Designing a minibinder against a transglycosylase SLT domain

The target is a transglycosylase SLT domain-containing protein from a candidate division Kazan bacterium. The site is a mostly helical surface where the two ends of its chain come together.

Target sequence: MQADKRLLQRIFYFAPIFYKITERFFGDEDGVMASDLTLWFLAQAIAESNLDHKAKSPAGACGLMQLMPDTFKFINRTLKLGLDDIWDAIQNATAGIGYDYWLYKRLTKYIGHLPYEFILQVVFAEYNWRLGLWSMFKDKLKEGILPINDFPDETQKYLTRIKYYYFGLILINNGQSGRNIS

Starting binder, 66 residues: MTEEQKELFAEFYEKVTEAIEMITQKLEDQGIDPDSPEWKKKYREYAIEWMDENSELFRKMDEALE

Here is the predicted structure of the unmutated complex.
């Protein structure tokens, strides 16, 4: 994440939008701050699309948060979001953060005693790779051990990119909350 | 991820943390209220300047994570 004026402009444009969406889903979650989560989800969206709402992957992933059409339909139905346009930037972000929320809530049933940042890393791995990481790695995950070396190389890079962008966002967001959620 | 990449990432995180501390101290020394709009504006300006001055580090990170 360089001092690219185009990316910085997108960050400043989308930050309040991502905050509103994040607060909608996570505002009542104990032990998390919507402001810090917003930086994580912005970092995720940078990793997914460089905040380009027109981005389309060769595999068919769409928009800001690179949602597959089936995933968009699934989360839209499951959370009753009333969405109808995967290419609309706000709707895409709503569905993407909604999917992060759905994953998060499922994981808290098993690892909700662990630090919020750890749970979020598992959320991002499931977002990028596949569901069911709890059942695949339950011995390590229940002990707070992220088995990142057992993830596909793409997923390892995805998690590292998100953390890289998150630190850049902390820096430009006046240095607030440069640490894990505690 | 290679061991060389892990060392680069550790350097990056350390330097960003140091930059945050340096910019925070700069603004405190100027007597600017941390809750003020002036703090947010100047912090952002210093942060962008630091990112420009350290653009090679960011370029290396971008390449390592392609």
């Amino acid at each position: 994440m360089q001092a690219d004026k185009r990316l910085l402009q997108r960050i400043f444009y989308f930050a309040p939008i991502f905050y509103k969406i994040t607060e909608r889903f996570f505002g009542d979650e104990d032990g998390v701050m919507a402001s810090d989560l917003t930086l994580w989800f912005l970092a995720q969206a940078i990793a997914e699309s460089n905040l380009d709402h027109k981005a389309k992957s060769p595999a068919g992933a769409c928009g800001l948060m690179q949602l597959m059409p089936d995933t968009f339909k699934f989360i839209n139905r499951t959370l009753k979001l009333g969405l109808d346009d995967i290419w609309d930037a706000i709707q895409n972000a709503t569905a993407g953060i909604g999917y992060d929320y759905w994953l998060y809530k499922r994981l808290t049933k098993y690892i909700g005693h662990l630090p919020y940042e750890f749970i979020l890393q598992v959320v991002f791995a499931e977002y990028n790779w596949r569901l069911g990481l709890w059942s695949m790695f339950k011995d390590k995950l229940k002990e707070g051990i992220l088995p990142i070396n057992d993830f596909p190389d793409e997923t390892q890079k995805y998690l590292t990119r998100i953390k890289y962008y998150y630190f850049g966002l902390i820096l430009i967001n006046n240095g607030q909350s440069g640490r894990n959620i505690s | 991820m290679t061991e060389e990449q892990k060392e680069l990432f550790a350097e990056f995180y350390e330097k960003v943390t140091e930059a945050i501390e340096m910019i925070t101290q700069k603004l405190e020394d100027q007597g600017i209220d941390p809750d003020s709009p002036e703090w947010k504006k100047k912090y952002r300006e210093y942060a962008i300047e630091w990112m420009d001055e350290n653009s090679e580090l960011f370029r290396k990170m971008d390449e390592a994570l392609e």

The binder lays two helices against this site. Every structure and binding effect described here is a computed prediction, with nothing measured. Each mutant is compared with the baseline, the best design up to that point.

What does Lys40Arg/Lys42Arg do? Predicted binding stays about the same, and the baseline stands. Both changes keep a positive charge on the second helix. Position 40 only grazes the target's Asn174 with either side chain, and position 42 makes no lasting contact.

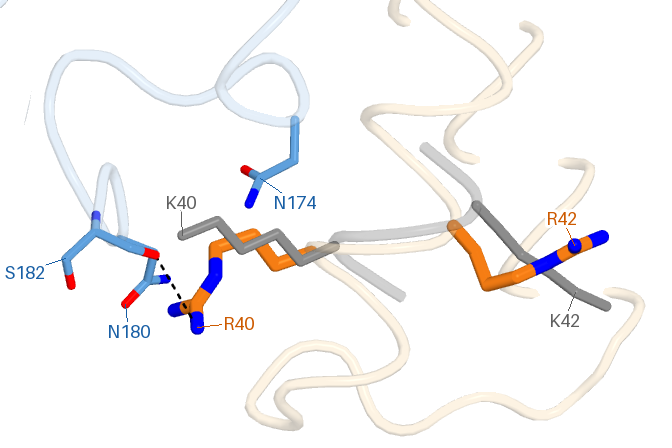
Lys40Arg/Lys42Arg near the target's Asn174, Asn180 and Ser182, with old side chains gray, new ones orange and target residues blue. Each close-up shows one of several predicted models, with close polar atoms joined by dashes; only those that persist from model to model count as bonds in the text.

How does Phe58Trp/Leu65Glu fare? It scores far below the baseline, with no reliable bound structure. In the baseline, Phe58 rests against the target's Met1, Gln2 and Tyr164, and Leu65 against its Thr160, Arg161 and Tyr164. A larger ring may not fit, and a carboxylate may be a poor substitute for leucine, but either change could be responsible.

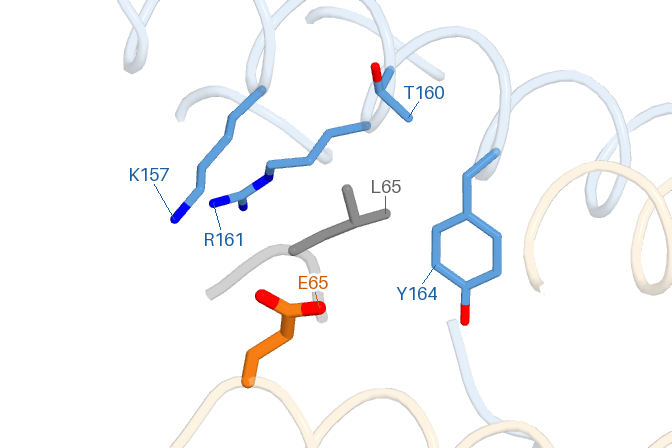
Leu65Glu, laid onto the baseline's pose, with the target's Lys157, Thr160, Arg161 and Tyr164.

And Met1Asn/Ile20Trp/Met51Tyr? This mutant is predicted to impair binding severely, and it too finds no dependable pose. The binder's Met1, in the loop that begins its chain, lies on the target's Thr160. Ile20 meets the target's Leu171 and Gly175, and Met51 its Ala3 and Leu171. Two bulky rings might crowd Leu171, though the changes cannot be judged separately.

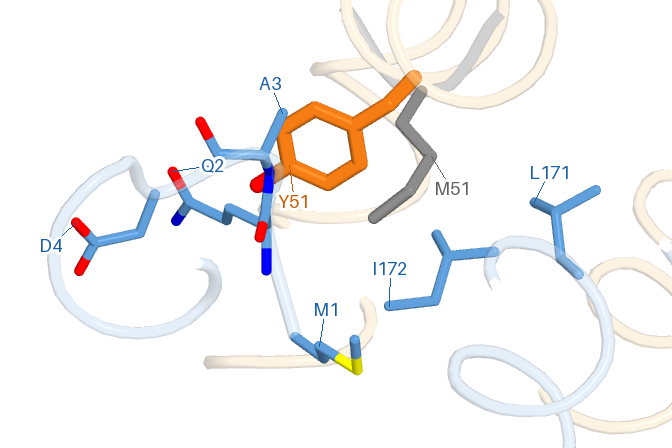
Met51Tyr, laid onto the baseline's pose, with the target's Met1, Gln2, Ala3, Leu171 and Ile172.

What comes of Thr24Lys/Ser55Ala? The modelled interaction gets stronger, and this becomes the baseline. Neither old residue has a steady contact. Lys24, on the first helix, now brushes the target's Asn174 and Gly175, while Ala55 stays clear and may simply favor the second helix.

The larger shift is at the binder's Tyr43, which stops packing on the target's Gly175, settles against Leu171 and Ile172, and hydrogen bonds to the Leu171 backbone. That seating may explain the gain.

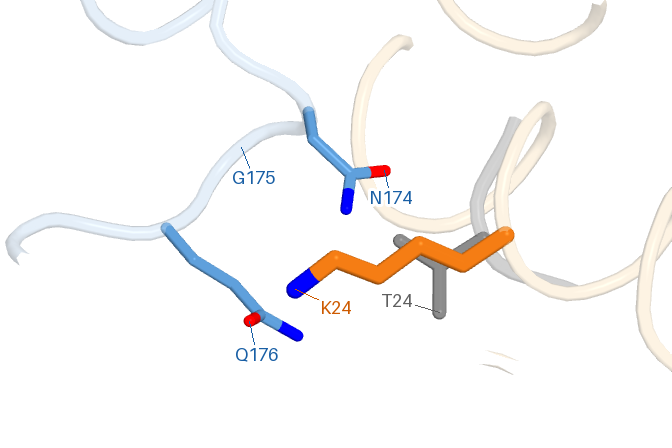
Thr24Lys beside the target's Asn174, Gly175 and Gln176.

Where does Phe12Tyr/Lys26Arg/Ile48Leu land? It is expected to enhance affinity, and all three changes are carried forward. The binder's Phe12, on the first helix, packs on the target's Tyr164. Tyrosine keeps that contact, adds Phe167, and hydrogen bonds to the backbone of Tyr164 and Gly168, as its hydroxyl allows.

On the second helix, Ile48 has by now only a glancing contact with the target's Phe12, whereas Leu48 sits against the target's Leu8. Position 26 stays outside the interface. The binder's Met1 also gains backbone hydrogen bonds to the target's Asp153 and Gln156, although Tyr13 loses the target's Lys163. The tyrosine is an appealing explanation, but it is not tested alone.

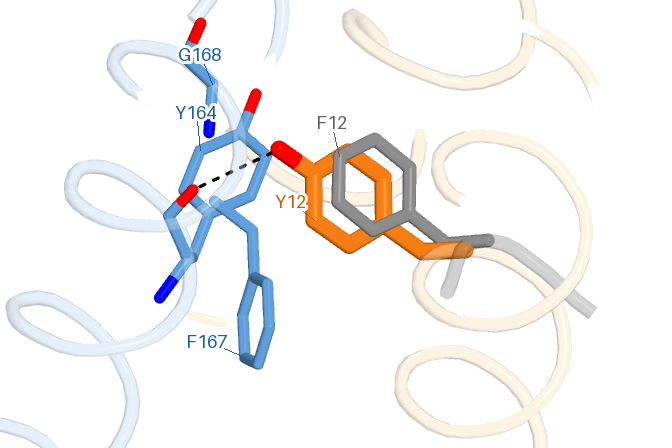
Phe12Tyr with the target's Tyr164, Phe167 and Gly168.

What happens with Tyr13Arg/Lys40Arg/Glu66Ala? Predicted affinity falls sharply. Positions 40 and 66 give up only faint contacts with the target's Asn174 and Lys157. Arg13, on the first helix, still lies against the target's Phe167, but a flexible, charged chain may cover that ring less well than tyrosine does.

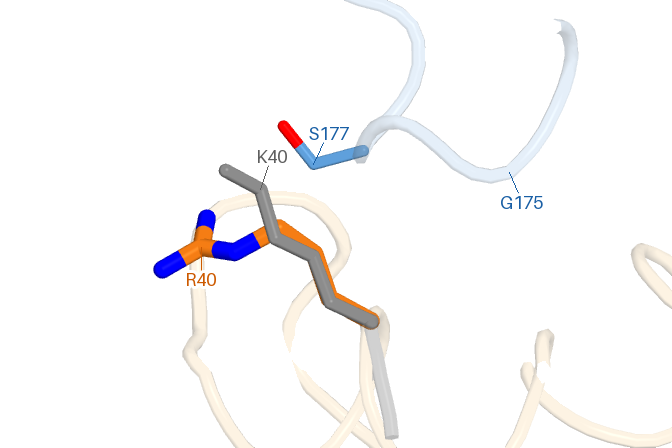
Lys40Arg near the target's Gly175 and Ser177, with the old binder laid onto the new pose.

How about Met1Thr/Arg44Tyr/Glu66Trp? The modelled interaction gets much weaker. Thr1 keeps a backbone hydrogen bond to the target's Gln156, but loses the one to Asp153 and all of methionine's packing along Gln156, Lys157 and Thr160. Position 44 trades the target's Phe12 for Ile172, and the binder's Asp62 stops packing on Tyr164. Trp66 finds the target's Arg161 and Tyr165, which apparently cannot make up for the losses.

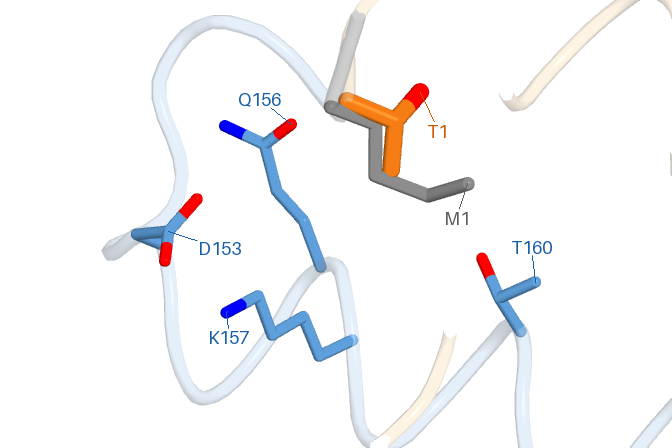
Met1Thr with the target's Asp153, Gln156, Lys157 and Thr160.

What does Lys40Arg/Glu66Ala do on its own? It scores level with the baseline and is not kept. The light contacts with the target's Asn174 and Lys157 persist. Since this pair is neutral, the earlier collapse of Tyr13Arg/Lys40Arg/Glu66Ala points to the replacement of Tyr13.

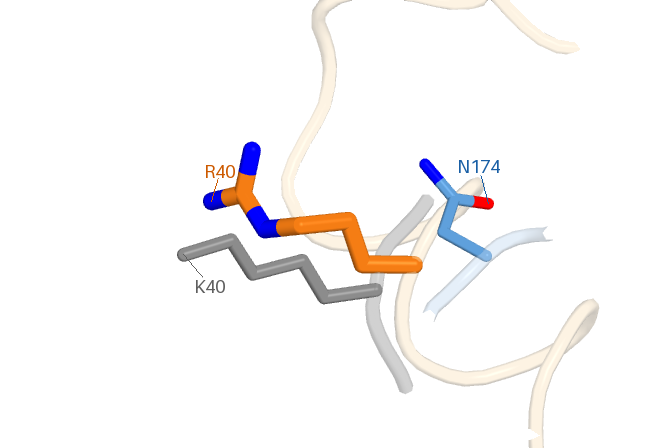
Lys40Arg beside the target's Asn174, in the Lys40Arg/Glu66Ala mutant.

Does Glu11Leu/Lys40Arg change the picture? Affinity is expected to stay much as it is, and so does the baseline. Position 11, on the first helix, has no steady contact as glutamate or leucine, and Arg40 again just skims the target's Asn174. A new hydrogen bond from the binder's Asp62 to the backbone of the target's Gln2 brings no evident gain.

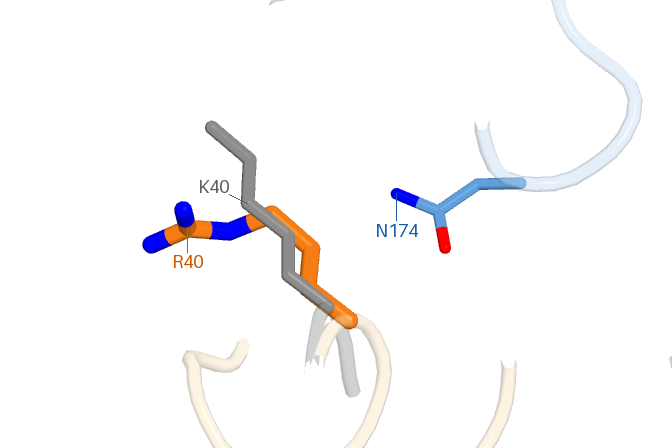
Lys40Arg beside the target's Asn174, in the Glu11Leu/Lys40Arg mutant.

What is the effect of Ala19Glu/Trp50Arg/Ala55Arg? Binding is predicted to suffer badly, and no convincing complex emerges. In the baseline, Trp50 leans on the target's Leu171, Ala19 just reaches the same residue, and Ala55 lies at the edge of the target's Gln2. Charges around a greasy leucine are a plausible problem, since burying them means stripping away water.

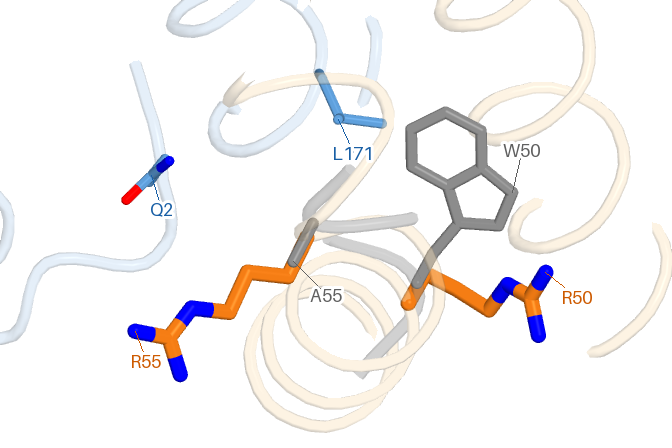
Ala55Arg and Trp50Arg, laid onto the baseline's pose, with the target's Gln2 and Leu171.

How does Tyr13His/Arg44Lys/Trp50Phe/Arg59Lys compare? It scores far lower. His13 still meets the target's Phe167 and Phe50 still meets Leu171, each with a smaller side chain. Lys44 only skims the target's Phe12, on which arginine packs, and position 59 loses a slight touch on Gln2. Several modest losses of surface may add up here.

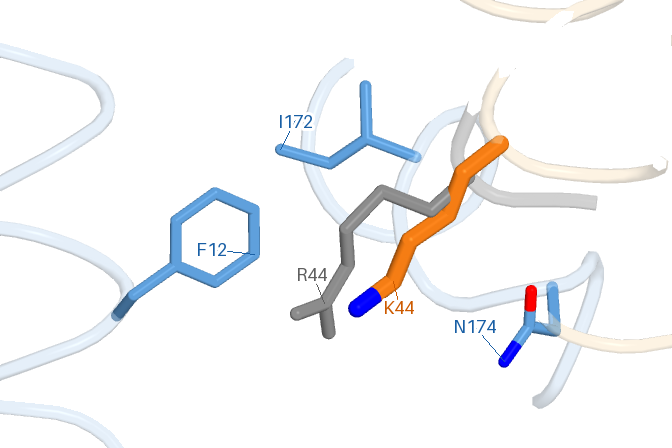
Arg44Lys with the target's Phe12, Ile172 and Asn174.

What follows from Val16Ile/Tyr43Arg/Arg44Ala/Met51Pro? This set is expected to reduce affinity greatly. Ile16 fits more closely against the target's Phe167 and Leu171, but the second helix gives up a lot. Arg43 hydrogen bonds to the backbone of the target's Ile170 and Leu171 without tyrosine's packing, and Ala44 no longer reaches the target's Phe12. Pro51 leaves Leu171 and may distort the helix, which would fit the contacts also lost by the binder's Phe58 and Asp62.

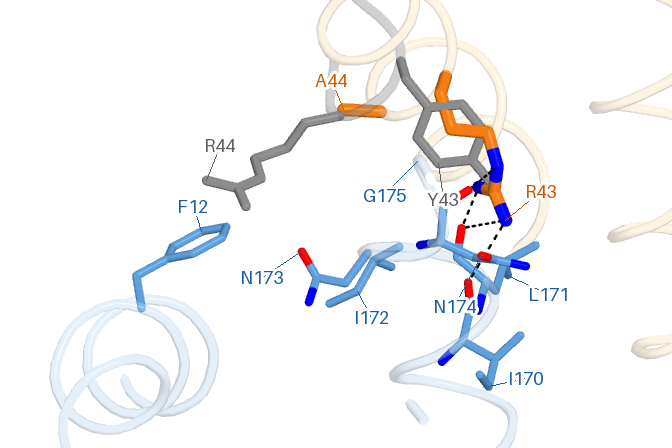
Tyr43Arg and Arg44Ala with the target's Phe12 and the stretch from Ile170 to Gly175.

And what of Phe9Leu/Leu48Glu/Phe58Leu/Arg59Tyr? The modelled interaction weakens a great deal. Phe9, on the first helix, spans the target's Thr160, Lys163, Tyr164 and Phe167, while leucine keeps only Thr160. Leu58 holds on to the target's Gln2 but loses its Met1 and Tyr164. Glu48 abandons the target's Leu8, and Tyr59 finds no partner. Both phenylalanine replacements lose Tyr164, suggesting that leucine is too small at these positions.

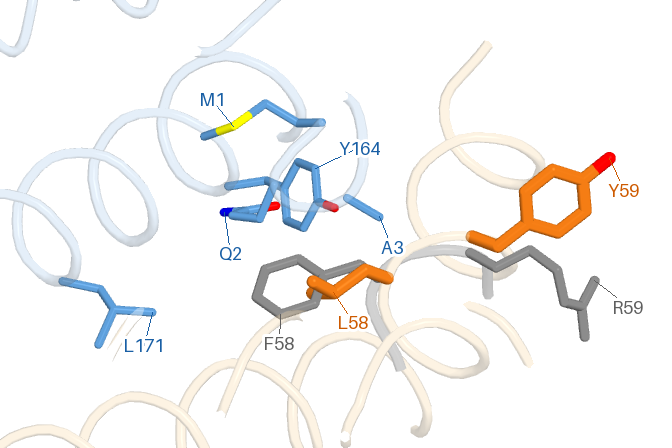
Phe58Leu and Arg59Tyr with the target's Met1, Gln2, Ala3, Tyr164 and Leu171.

How does Glu21Pro/Glu28Leu/Lys40Arg/Glu66Ala turn out? It is predicted to improve binding and becomes the baseline. The contacts do not explain why. Positions 21 and 28, on the first helix, have no steady contact before or after. Arg40 still grazes the target's Asn174, and Ala66 brushes Arg161 as well as Lys157. Because Lys40Arg/Glu66Ala alone is neutral, the gain seems to need Pro21, Leu28 or both, perhaps through the binder's shape or its reduced negative charge.

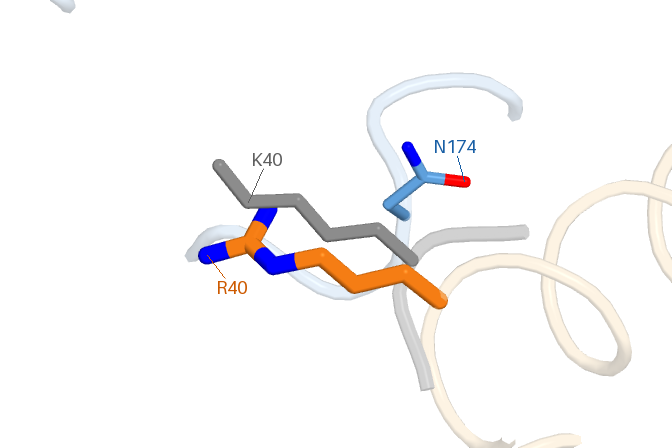
Lys40Arg beside the target's Asn174, in the Glu21Pro/Glu28Leu/Lys40Arg/Glu66Ala mutant.

What does Lys6Gln/Phe9Asp/Arg40Thr/Phe58Val bring? It scores far below the new baseline. Gln6, on the first helix, lacks lysine's hydrogen bond to the target's Asn149, and Thr40 slips away from Asn174. Asp9 scarcely reaches the target's Thr160, and Val58 only grazes Gln2 and Tyr164. The binder's Met1 also loses its backbone hydrogen bonds. Removing both rings from around Tyr164 is again a likely contributor.

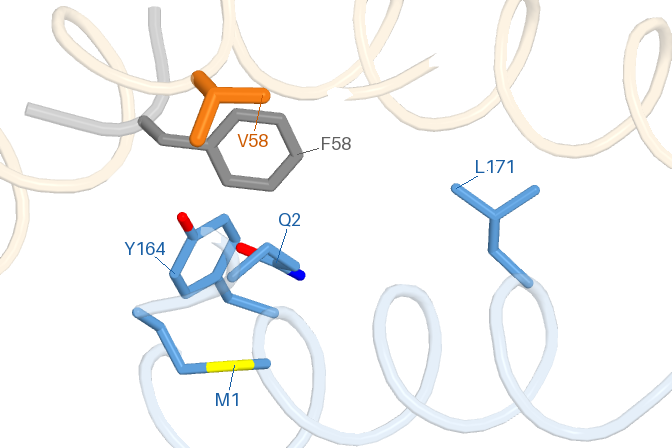
Phe58Val with the target's Met1, Gln2, Tyr164 and Leu171.

Where does Arg44Lys/Phe58Tyr fall? Affinity is expected to drop steeply, although both changes are conservative. Lys44 still packs on the target's Phe12, and Tyr58 keeps the target's Met1 and Tyr164 while losing Gln2. Elsewhere, the binder's Tyr43 stops packing on Leu171, and Leu65 loses its backbone hydrogen bond to Arg161. The added hydroxyl or the missing guanidinium may unsettle the second helix, but these small shifts hardly account for so large an effect.

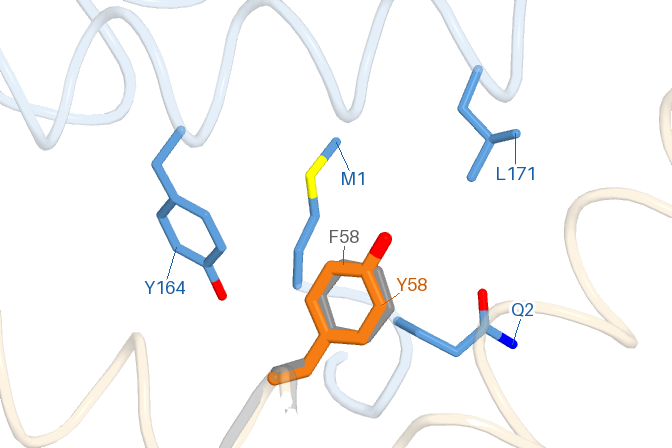
Phe58Tyr with the target's Met1, Gln2, Tyr164 and Leu171.

What is the result of Met1Leu/Phe9Trp/Ala47Thr? It is predicted to impair binding heavily. Trp9 keeps phenylalanine's partners and adds the target's Phe167, and Thr47, like alanine, sits on Leu171. The obvious loss is at position 1, where leucine only grazes the target's Thr160 and the backbone hydrogen bonds to Asp153 and Gln156 disappear. Methionine's long, unbranched chain may help hold this end down, though the other changes could share the blame.

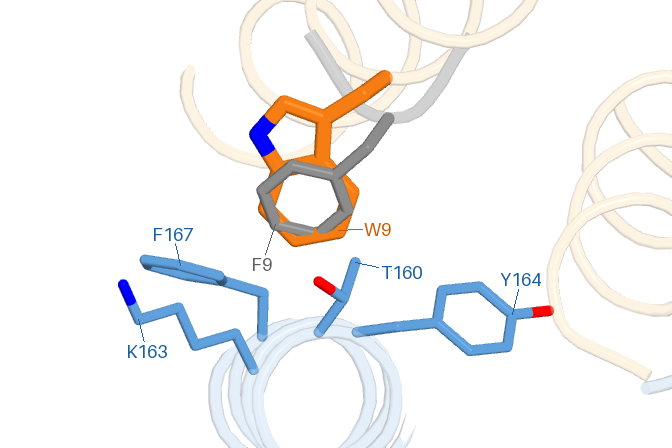
Phe9Trp with the target's Thr160, Lys163, Tyr164 and Phe167.

The best design overall carries Phe12Tyr/Glu21Pro/Thr24Lys/Lys26Arg/Glu28Leu/Lys40Arg/Ile48Leu/Ser55Ala/Glu66Ala. It scores far above the start, and its interface is predicted with confidence.

Final binder: MTEEQKELFAEYYEKVTEAIPMIKQRLLDQGIDPDSPEWRKKYREYALEWMDENAELFRKMDEALA

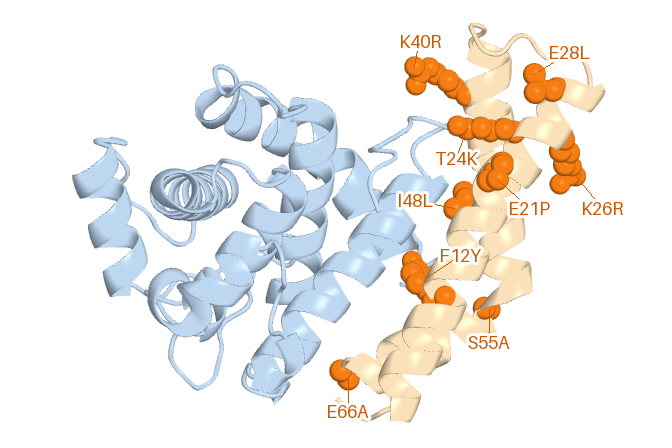
The whole final complex, with the target pale blue, the binder pale orange and side chains that differ from the start as orange spheres.

The predictions favor a binder that covers the target's Tyr164, Phe167 and Leu171 with fitted aromatic and nonpolar side chains. Around Tyr164, that means phenylalanine at binder positions 9 and 58, with Met61, Leu65 and a hydrogen bond from Asp62. Tyrosine at 12 offers both packing and bonds to the target's backbone, while Tyr13 and Val16 cover Phe167. Leu171 is enclosed by the binder's Ile20, Tyr43, Ala47, Trp50 and Met51, with Tyr43 also bonding to its backbone.

At the edges, the favored design has methionine at position 1 along the target's Gln156, Lys157 and Thr160, lysine at 6 for Asn149, arginine at 44 on the target's Phe12, and leucine at 48 on its Leu8. Binder positions 11, 40, 42 and 66 tolerate at least some substitution.

The predictions argue against new charges on the nonpolar patch, smaller replacements for its aromatic partners, and proline at position 51. Every mutant that replaces the binder's Met1, Phe9, Tyr13, Arg44, Trp50 or Phe58 scores far lower, even when the swap is conservative. Those changes always come with others, so the case against any single one remains an inference.